# Designing an antibody against a DUF3143 protein

How can a binder cover greasy side chains without stranding the polar groups between them? The DUF3143 domain-containing protein from Synechococcales poses this problem to an antibody Fv, with strands and loops that mix hydrophobic, polar and charged residues. All structures and outcomes here are computed, so experiments might disagree.

Target: MRALETWLADLGAVRSDQDACLWQWSQPLWSAQIRLDQEDLQVIWLQDGATSQRSFPYGLSRLDIEAAMRAGP

Starting design: VH: EVQLVQSGAEVKKPGASVKVSCKASGYTFTNFAIHWVRQAPGQGLEWIGGIRPYNGDAFYRRKFQGRVTMTADTSTSTVYMELSSLRSEDTAVYYCARIEKPSILGFAYWGQGTLVTVSS VL: DVQVTQSPSSLSASVGDRVTITCRSSQSLTLMGILTVLSWYLHKPGKAPQLLIYEASKRASGVPDRFSGSGSGTDFTLTISSLQPEDFATYYCQQSKEYPLTFGQGTKVEIK

This is the structural model for those sequences.
Amino acid sequence: MRALETWLADLGAVRSDQDACLWQWSQPLWSAQIRLDQEDLQVIWLQDGATSQRSFPYGLSRLDIEAAMRAGP
Amino acid sequence: EVQLVQSGAEVKKPGASVKVSCKASGYTFTNFAIHWVRQAPGQGLEWIGGIRPYNGDAFYRRKFQGRVTMTADTSTSTVYMELSSLRSEDTAVYYCARIEKPSILGFAYWGQGTLVTVSS
Amino acid sequence: DVQVTQSPSSLSASVGDRVTITCRSSQSLTLMGILTVLSWYLHKPGKAPQLLIYEASKRASGVPDRFSGSGSGTDFTLTISSLQPEDFATYYCQQSKEYPLTFGQGTKVEIK
Repeated sequence: MRALETWLADLGAVRSDQDACLWQWSQPLWSAQIRLDQEDLQVIWLQDGATSQRSFPYGLSRLDIEAAMRAGP
Repeated sequence: EVQLVQSGAEVKKPGASVKVSCKASGYTFTNFAIHWVRQAPGQGLEWIGGIRPYNGDAFYRRKFQGRVTMTADTSTSTVYMELSSLRSEDTAVYYCARIEKPSILGFAYWGQGTLVTVSS
Repeated sequence: DVQVTQSPSSLSASVGDRVTITCRSSQSLTLMGILTVLSWYLHKPGKAPQLLIYEASKRASGVPDRFSGSGSGTDFTLTISSLQPEDFATYYCQQSKEYPLTFGQGTKVEIK
């Protein structure tokens, strides 16, 4: 959990004051809501008035997860 | 101050085309899609589609696919919506709209509306 | 596609009344338990729509406290706690889960 939180912070994501498992990651053209769940990392991208979503099991490499998240919706 | 200013009212005959403009100011034009929403008399709001100015990618509600074309001119910060093969049912006020920021999905900014009347 | 349906289609109320409008979605709008993608608008004839509520319950900038939103999943409510004369309008809910973006059919609020 702390390693994941450090990784999200290093990406530039900001943790919610209201819920320690919720993170917001802002980019110029989209934003993402990220939830650290027990077995996976849940991502919702918000772009141009709509959403898309994906879950990433924690067993995946962080490089693969980061690449997928940066690609956006 | 974000502003969306639309072209004036149009009167058209069935079968013609109409092209409505939406000039944007007060923000970086390429950072936001512009959506189009219409309201026919006595009807609710209907989403038509939108366009991403940074790459020209347009996306349309299926019922308008083939009749609507949206374009963006980055040099004038203007989006155009063209609707062809007009029918009397296309009589409506047409609005352009934009979200406030990526994290807020509702439309915070709207043009003043453009009345398009289709009559024989 | 996601459909949203409002109730009632119209209502009449007096200044000071509490008004409640409901919106029901054909699919859950609460995504992964973290984001609810439902907005409410006010629309008066001759004017552009005005965003009132986003994320089911958050007031847009400049919107008075008397407007509140609630709900999750498929069932949502807009409440006007004390109706004012300027609140005579048609109200719309709108889902932002996916394209096509869809609006409810509208609820016309008439002042007695």

H: and L: mark the binder's heavy and light chains, and unprefixed residues are the target's. Numbering runs sequentially along each chain. Each mutant is compared with the parent sequence, the best design so far, which is replaced only where stated.

## Mutant 1

H:L105 in CDR-H3 rests against L46, G49 and A50. L:Y99 in CDR-L3 contacts A50 and hydrogen-bonds to the D48 backbone. How does H:L105P/L:Y99R affect binding?

Prediction: Negative. Proline keeps only L46, and arginine loses the hydrogen bond. Either loss could outweigh a new backbone bond from H:P102 to S31.

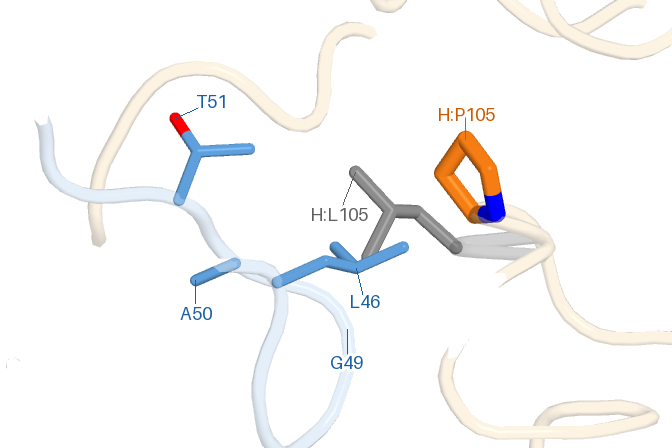
H:L105P, with the old side chain gray, the new one orange, and target residues L46, G49 and A50 blue. In every panel, a dashed line is a polar contact in that particular model; the description keeps to bonds found in a majority of the models.

## Mutant 2

H:N31 in CDR-H1 grazes L29, while L:L101 in CDR-L3 grazes G49 and A50. Is it true that H:N31E/L:L101I leaves binding unaffected?

Prediction: Yes, essentially unaffected. Both contacts stay marginal, which probably explains the tolerance.

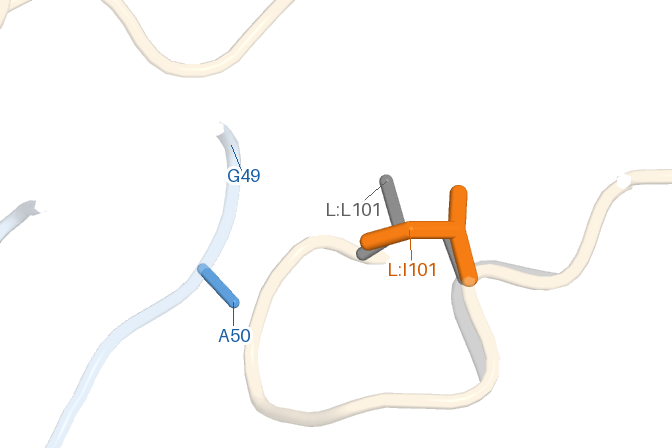
L:L101I beside G49 and A50.

## Mutant 3

H:P102 in CDR-H3 lies against L29 and W30. L:S96 in CDR-L3 hydrogen-bonds to the G49 and T51 backbones. Does H:P102T/L:S96M improve binding, or is it a liability?

Prediction: It's a liability. Threonine keeps the packing and adds a backbone bond to S31. Methionine contacts G49 but forms neither of serine's bonds, and H:L105 loses A50. The missing bonds may be the main cost.

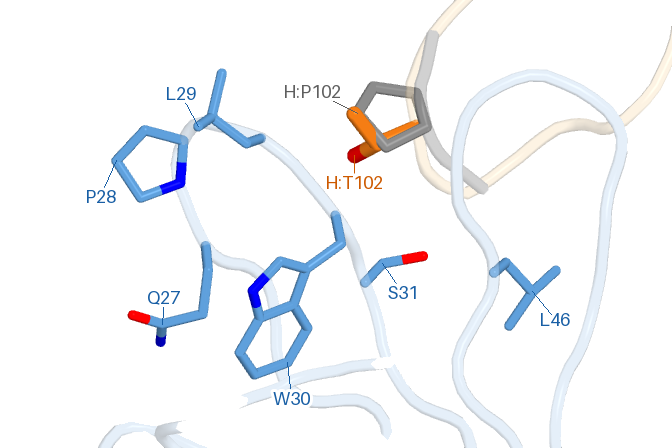
H:P102T with L29, W30 and S31.

## Mutant 4

H:S103 in CDR-H3 brushes Q24, S31 and L46, and L:E98 in CDR-L3 brushes A50. Weaker or stronger: the binder with H:S103Q/L:E98Y?

Prediction: Weaker. Glutamine keeps the same faint contacts, while tyrosine skims T51 and Q53. These contacts do not explain the decline.

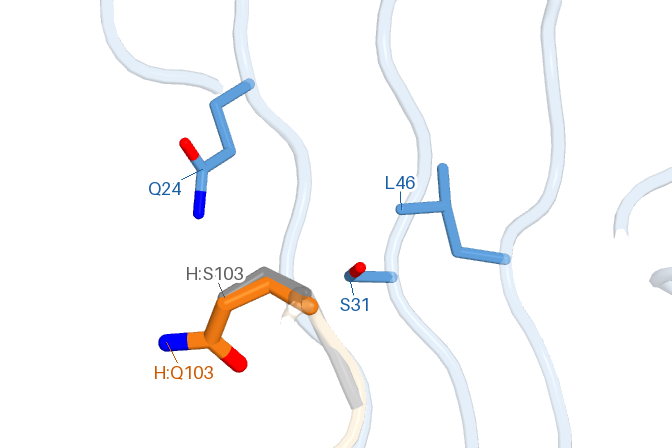
H:S103Q near Q24, S31 and L46.

## Mutant 5

H:Y54 in CDR-H2 has no stable contact. L:M32 in CDR-L1 lies across Q42, I44, Q53 and R54, its backbone bonding to R35. What is the effect of H:Y54I/L:M32L on binding?

Prediction: Neutral. Isoleucine just reaches L29, and leucine keeps Q42, I44 and Q53. The lost R35 and R54 contacts seem dispensable here.

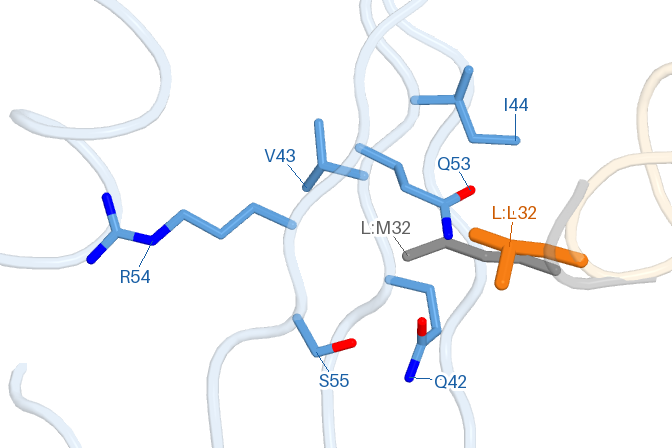
L:M32L with Q42, I44, Q53 and R54.

## Mutant 6

In CDR-H3, H:I99 lightly touches D48 and G49, and H:L105 covers L46, G49 and A50. Would H:I99P/H:L105I leave binding unaffected?

Prediction: No, binding would drop sharply. The complex cannot be modelled reliably, so the new contacts are unknown. Proline's rigidity or isoleucine's branching might distort the loop.

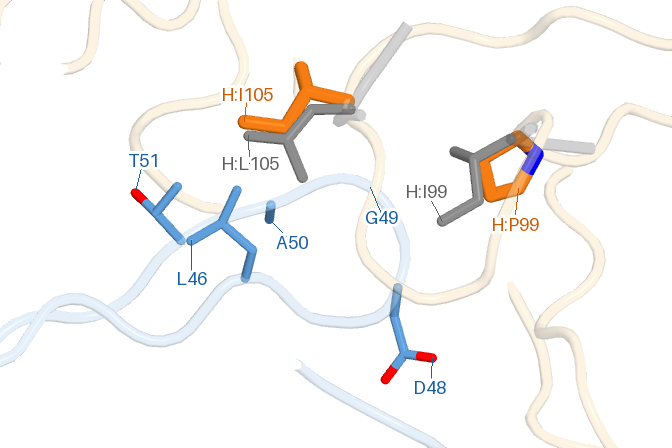
The H:I99P/H:L105I sites with L46, D48, G49 and A50.

## Mutant 7

H:Y54 lacks a steady partner, while L:L31 in CDR-L1 sits against I44 and T51. Does H:Y54H/L:L31I help binding or hinder it?

Prediction: It improves binding, and this mutant becomes the parent sequence. Histidine settles against L29, and isoleucine adds Q53 to the existing contacts. Either extension of the interface could be responsible.

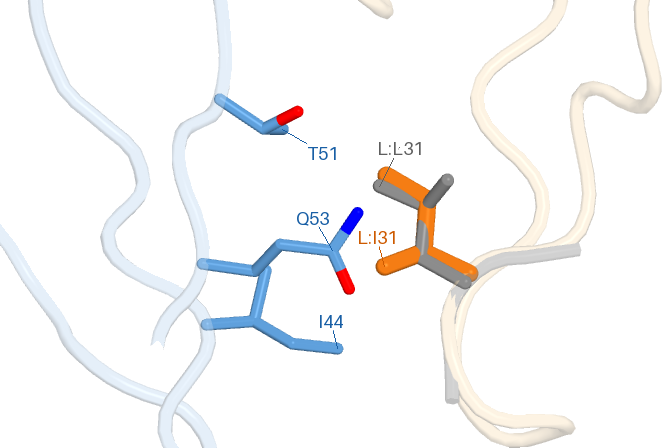
L:L31I with I44, T51 and Q53.

## Mutant 8

In CDR-L1, L:I34 contacts L22, R35 and I44, and L:L35 contacts I44 and L46. Is binding weaker or stronger with L:I34L/L:L35N?

Prediction: Much weaker. Leucine keeps only L22, and asparagine trades its packing for a hydrogen bond to Q33. L:M32 gains packing against R35, but both it and L:I31 lose Q53. Uncovering hydrophobic strand surface is a likely cause.

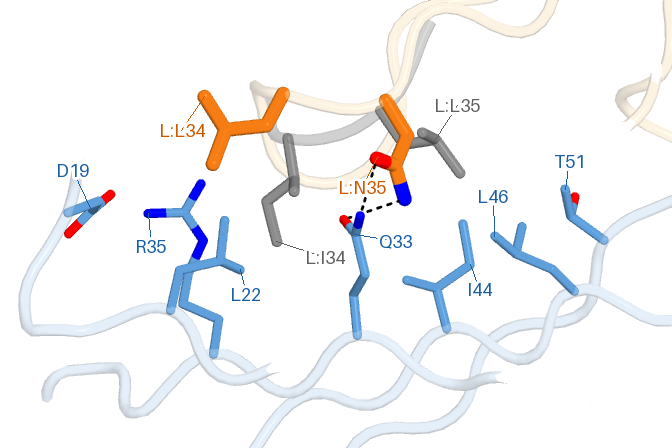
L:I34L/L:L35N with L22, Q33, R35, I44 and L46.

## Mutant 9

H:P102 leans on L29 and W30, and L:K97 in CDR-L3 bonds to T51 through its backbone. What does H:P102Q/L:K97L do to binding?

Prediction: Positive. Both mutations join the parent sequence. Glutamine keeps the packing and adds hydrogen bonds to the L29 and D48 backbones, the D48 side chain and, through its own backbone, S31. Leucine preserves the T51 bonds. H:A33 gains a bond to D48 and L:L101 closes onto G49, while H:R52 loses its packing against D48. The richer polar network plausibly helps, though neither mutation is tested alone.

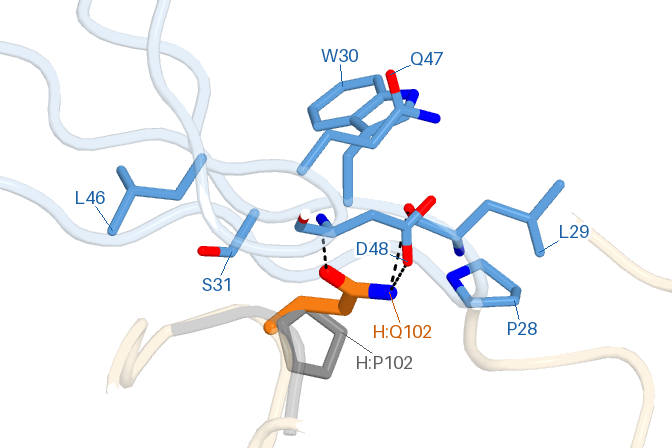
H:P102Q with L29, W30, S31 and D48.

## Mutant 10

H:A33 in CDR-H1 touches D48 and bonds to it through its backbone. L:Y99 bonds to the D48 backbone and contacts A50. Is binding unaffected by H:A33Q/L:Y99F?

Prediction: No, it drops steeply. Both new residues touch D48 without hydrogen-bonding, and H:Q102 loses its bonds to L29 and D48. Glutamine's bulk, the missing tyrosine hydroxyl, or both may disrupt the network.

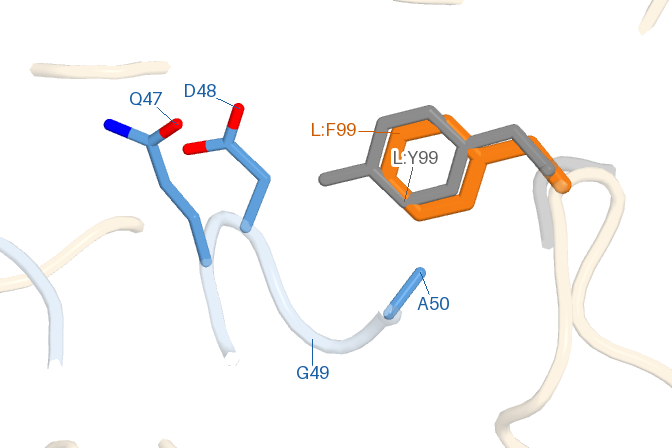
L:Y99F beside D48 and A50.

## Mutant 11

H:F32 in CDR-H1 grazes D48, while H:Q102 bonds to L29, S31 and D48. Is H:F32K/H:Q102F an improvement or a liability?

Prediction: A serious liability. Lysine remains peripheral. Phenylalanine lies against L29, W30 and Q47 but makes no hydrogen bonds, suggesting that packing cannot replace them, although lysine may also contribute.

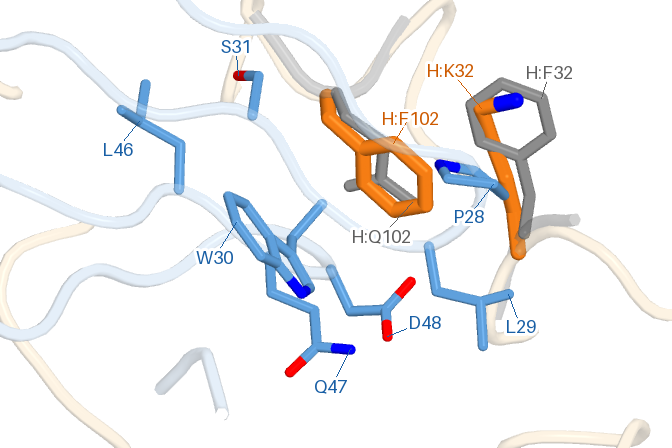
H:F32K/H:Q102F with L29, W30, Q47 and D48.

## Mutant 12

L:Y99 engages the D48 backbone and A50, and L:L101 rests on G49. Weaker or stronger: the binder with L:Y99N/L:L101I?

Prediction: Much weaker. Both replacements make only glancing contact. L:S96 loses its G49 bond and L:L97 one T51 bond. Because mutant 2 tolerates L:L101I, the shorter asparagine is the likelier cause, though the parent sequence differs.

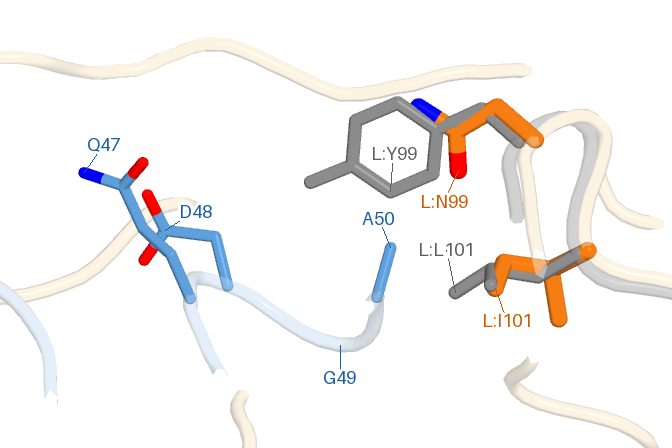
L:Y99N/L:L101I with D48, G49 and A50.

## Mutant 13

H:R52 in CDR-H2 forms a salt bridge with D48, which H:F32 only brushes. What is the effect of H:F32Y/H:R52S on binding?

Prediction: Strongly negative. Tyrosine stays marginal and serine hydrogen-bonds to D48, while H:Q102 loses its bond to that side chain. A neutral hydroxyl probably compensates the carboxylate less well than arginine does.

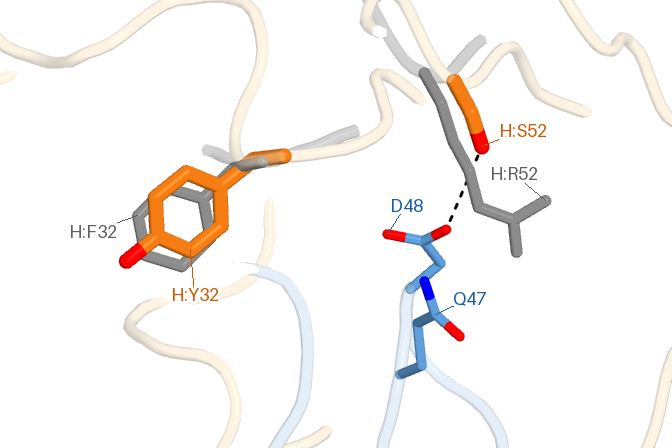
H:F32Y/H:R52S near Q47 and D48.

## Mutant 14

H:F32 skims D48, and H:L105 covers L46 and G49. Is it true that H:F32L/H:L105K leaves binding unaffected?

Prediction: No, binding falls substantially. The new leucine still skims D48, and lysine keeps only L46, although neighbouring residues gain contacts with Q47 and S31. A charge beside hydrophobic L46 may be costly, as may losing the aromatic ring.

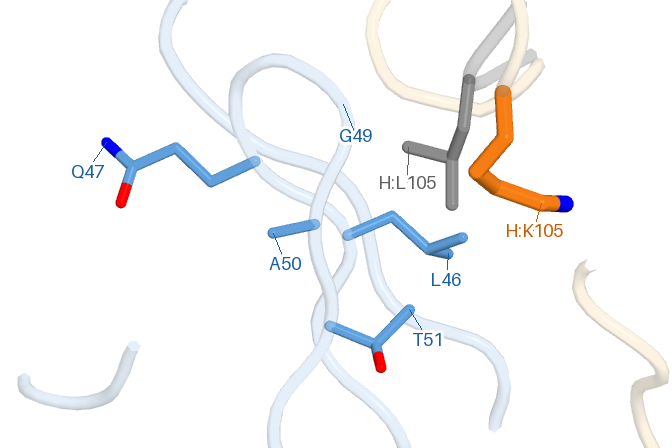
H:L105K with L46 and G49.

## Mutant 15

L:G33 in CDR-L1 just reaches R35, and L:S96 bonds to the G49 backbone. Does L:G33D/L:S96V improve binding, or is it a liability?

Prediction: It's a liability. Aspartate forms no salt bridge with R35, and valine merely brushes G49, A50 and T51. As in mutant 3, losing serine's hydroxyl may matter.

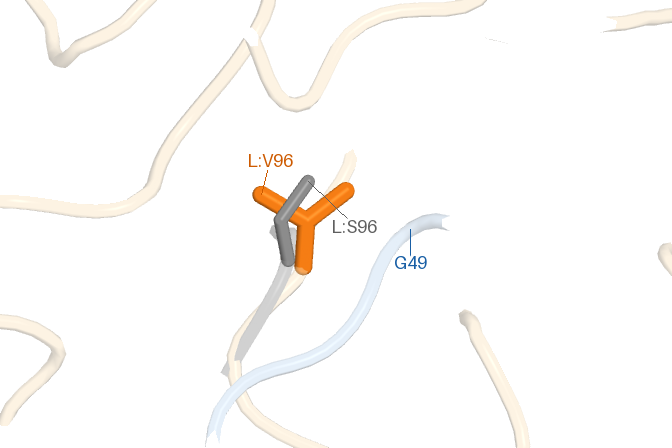
L:S96V beside G49.

## Mutant 16

H:R52 pairs with the charge of D48, and L:E98 grazes A50. Is binding weaker or stronger with H:R52F/L:E98D?

Prediction: Much weaker. Phenylalanine touches D48 without balancing its charge, and aspartate has no stable contact. H:Q102 loses a D48 bond and L:L97 a T51 bond. As in mutant 13, the missing salt bridge is a likely cause.

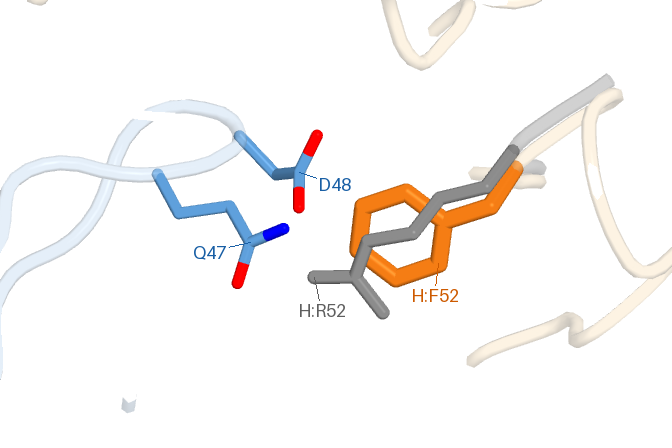
H:R52F near Q47 and D48.

## What this target wants

The best design is mutant 9, which carries H:Y54H/H:P102Q/L:L31I/L:K97L. It is predicted to bind better than the starting design, with moderate confidence in the modelled interface.

Final design: VH: EVQLVQSGAEVKKPGASVKVSCKASGYTFTNFAIHWVRQAPGQGLEWIGGIRPHNGDAFYRRKFQGRVTMTADTSTSTVYMELSSLRSEDTAVYYCARIEKQSILGFAYWGQGTLVTVSS VL: DVQVTQSPSSLSASVGDRVTITCRSSQSLTIMGILTVLSWYLHKPGKAPQLLIYEASKRASGVPDRFSGSGSGTDFTLTISSLQPEDFATYYCQQSLEYPLTFGQGTKVEIK

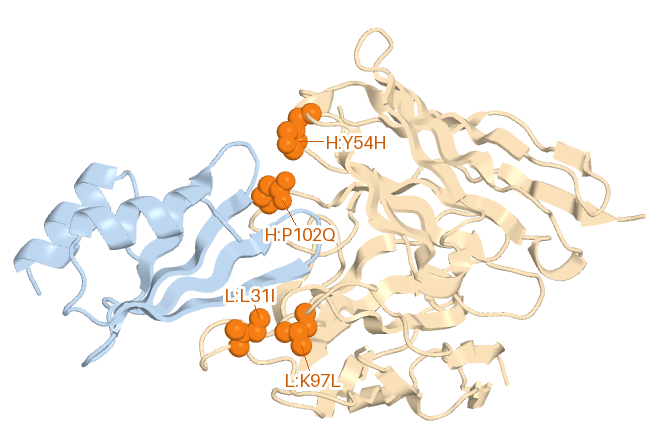
The final complex, with the target pale blue, the binder pale orange and the mutated side chains as orange spheres.

Because the mutations come in pairs, preferences at single positions are inferences. The predictions favor a polar network around D48 and G49: a positive charge at H:R52, a hydrogen-bonding amide at H:Q102, hydroxyls at L:Y99 and L:S96, and a small residue at H:A33. H:H35 also bonds to the D48 backbone, while the L:L97 backbone holds T51.

Beside this network, they favor hydrophobic side chains at L:I31, L:I34, L:L35 and H:L105 to cover L22, I44 and L46, with H:H54 against L29 and either methionine or leucine at L:32. They disfavor removing the salt bridge, trading hydrogen bonds for nonpolar bulk, placing polar or charged groups on the hydrophobic patch, and introducing proline at H:99 or H:105.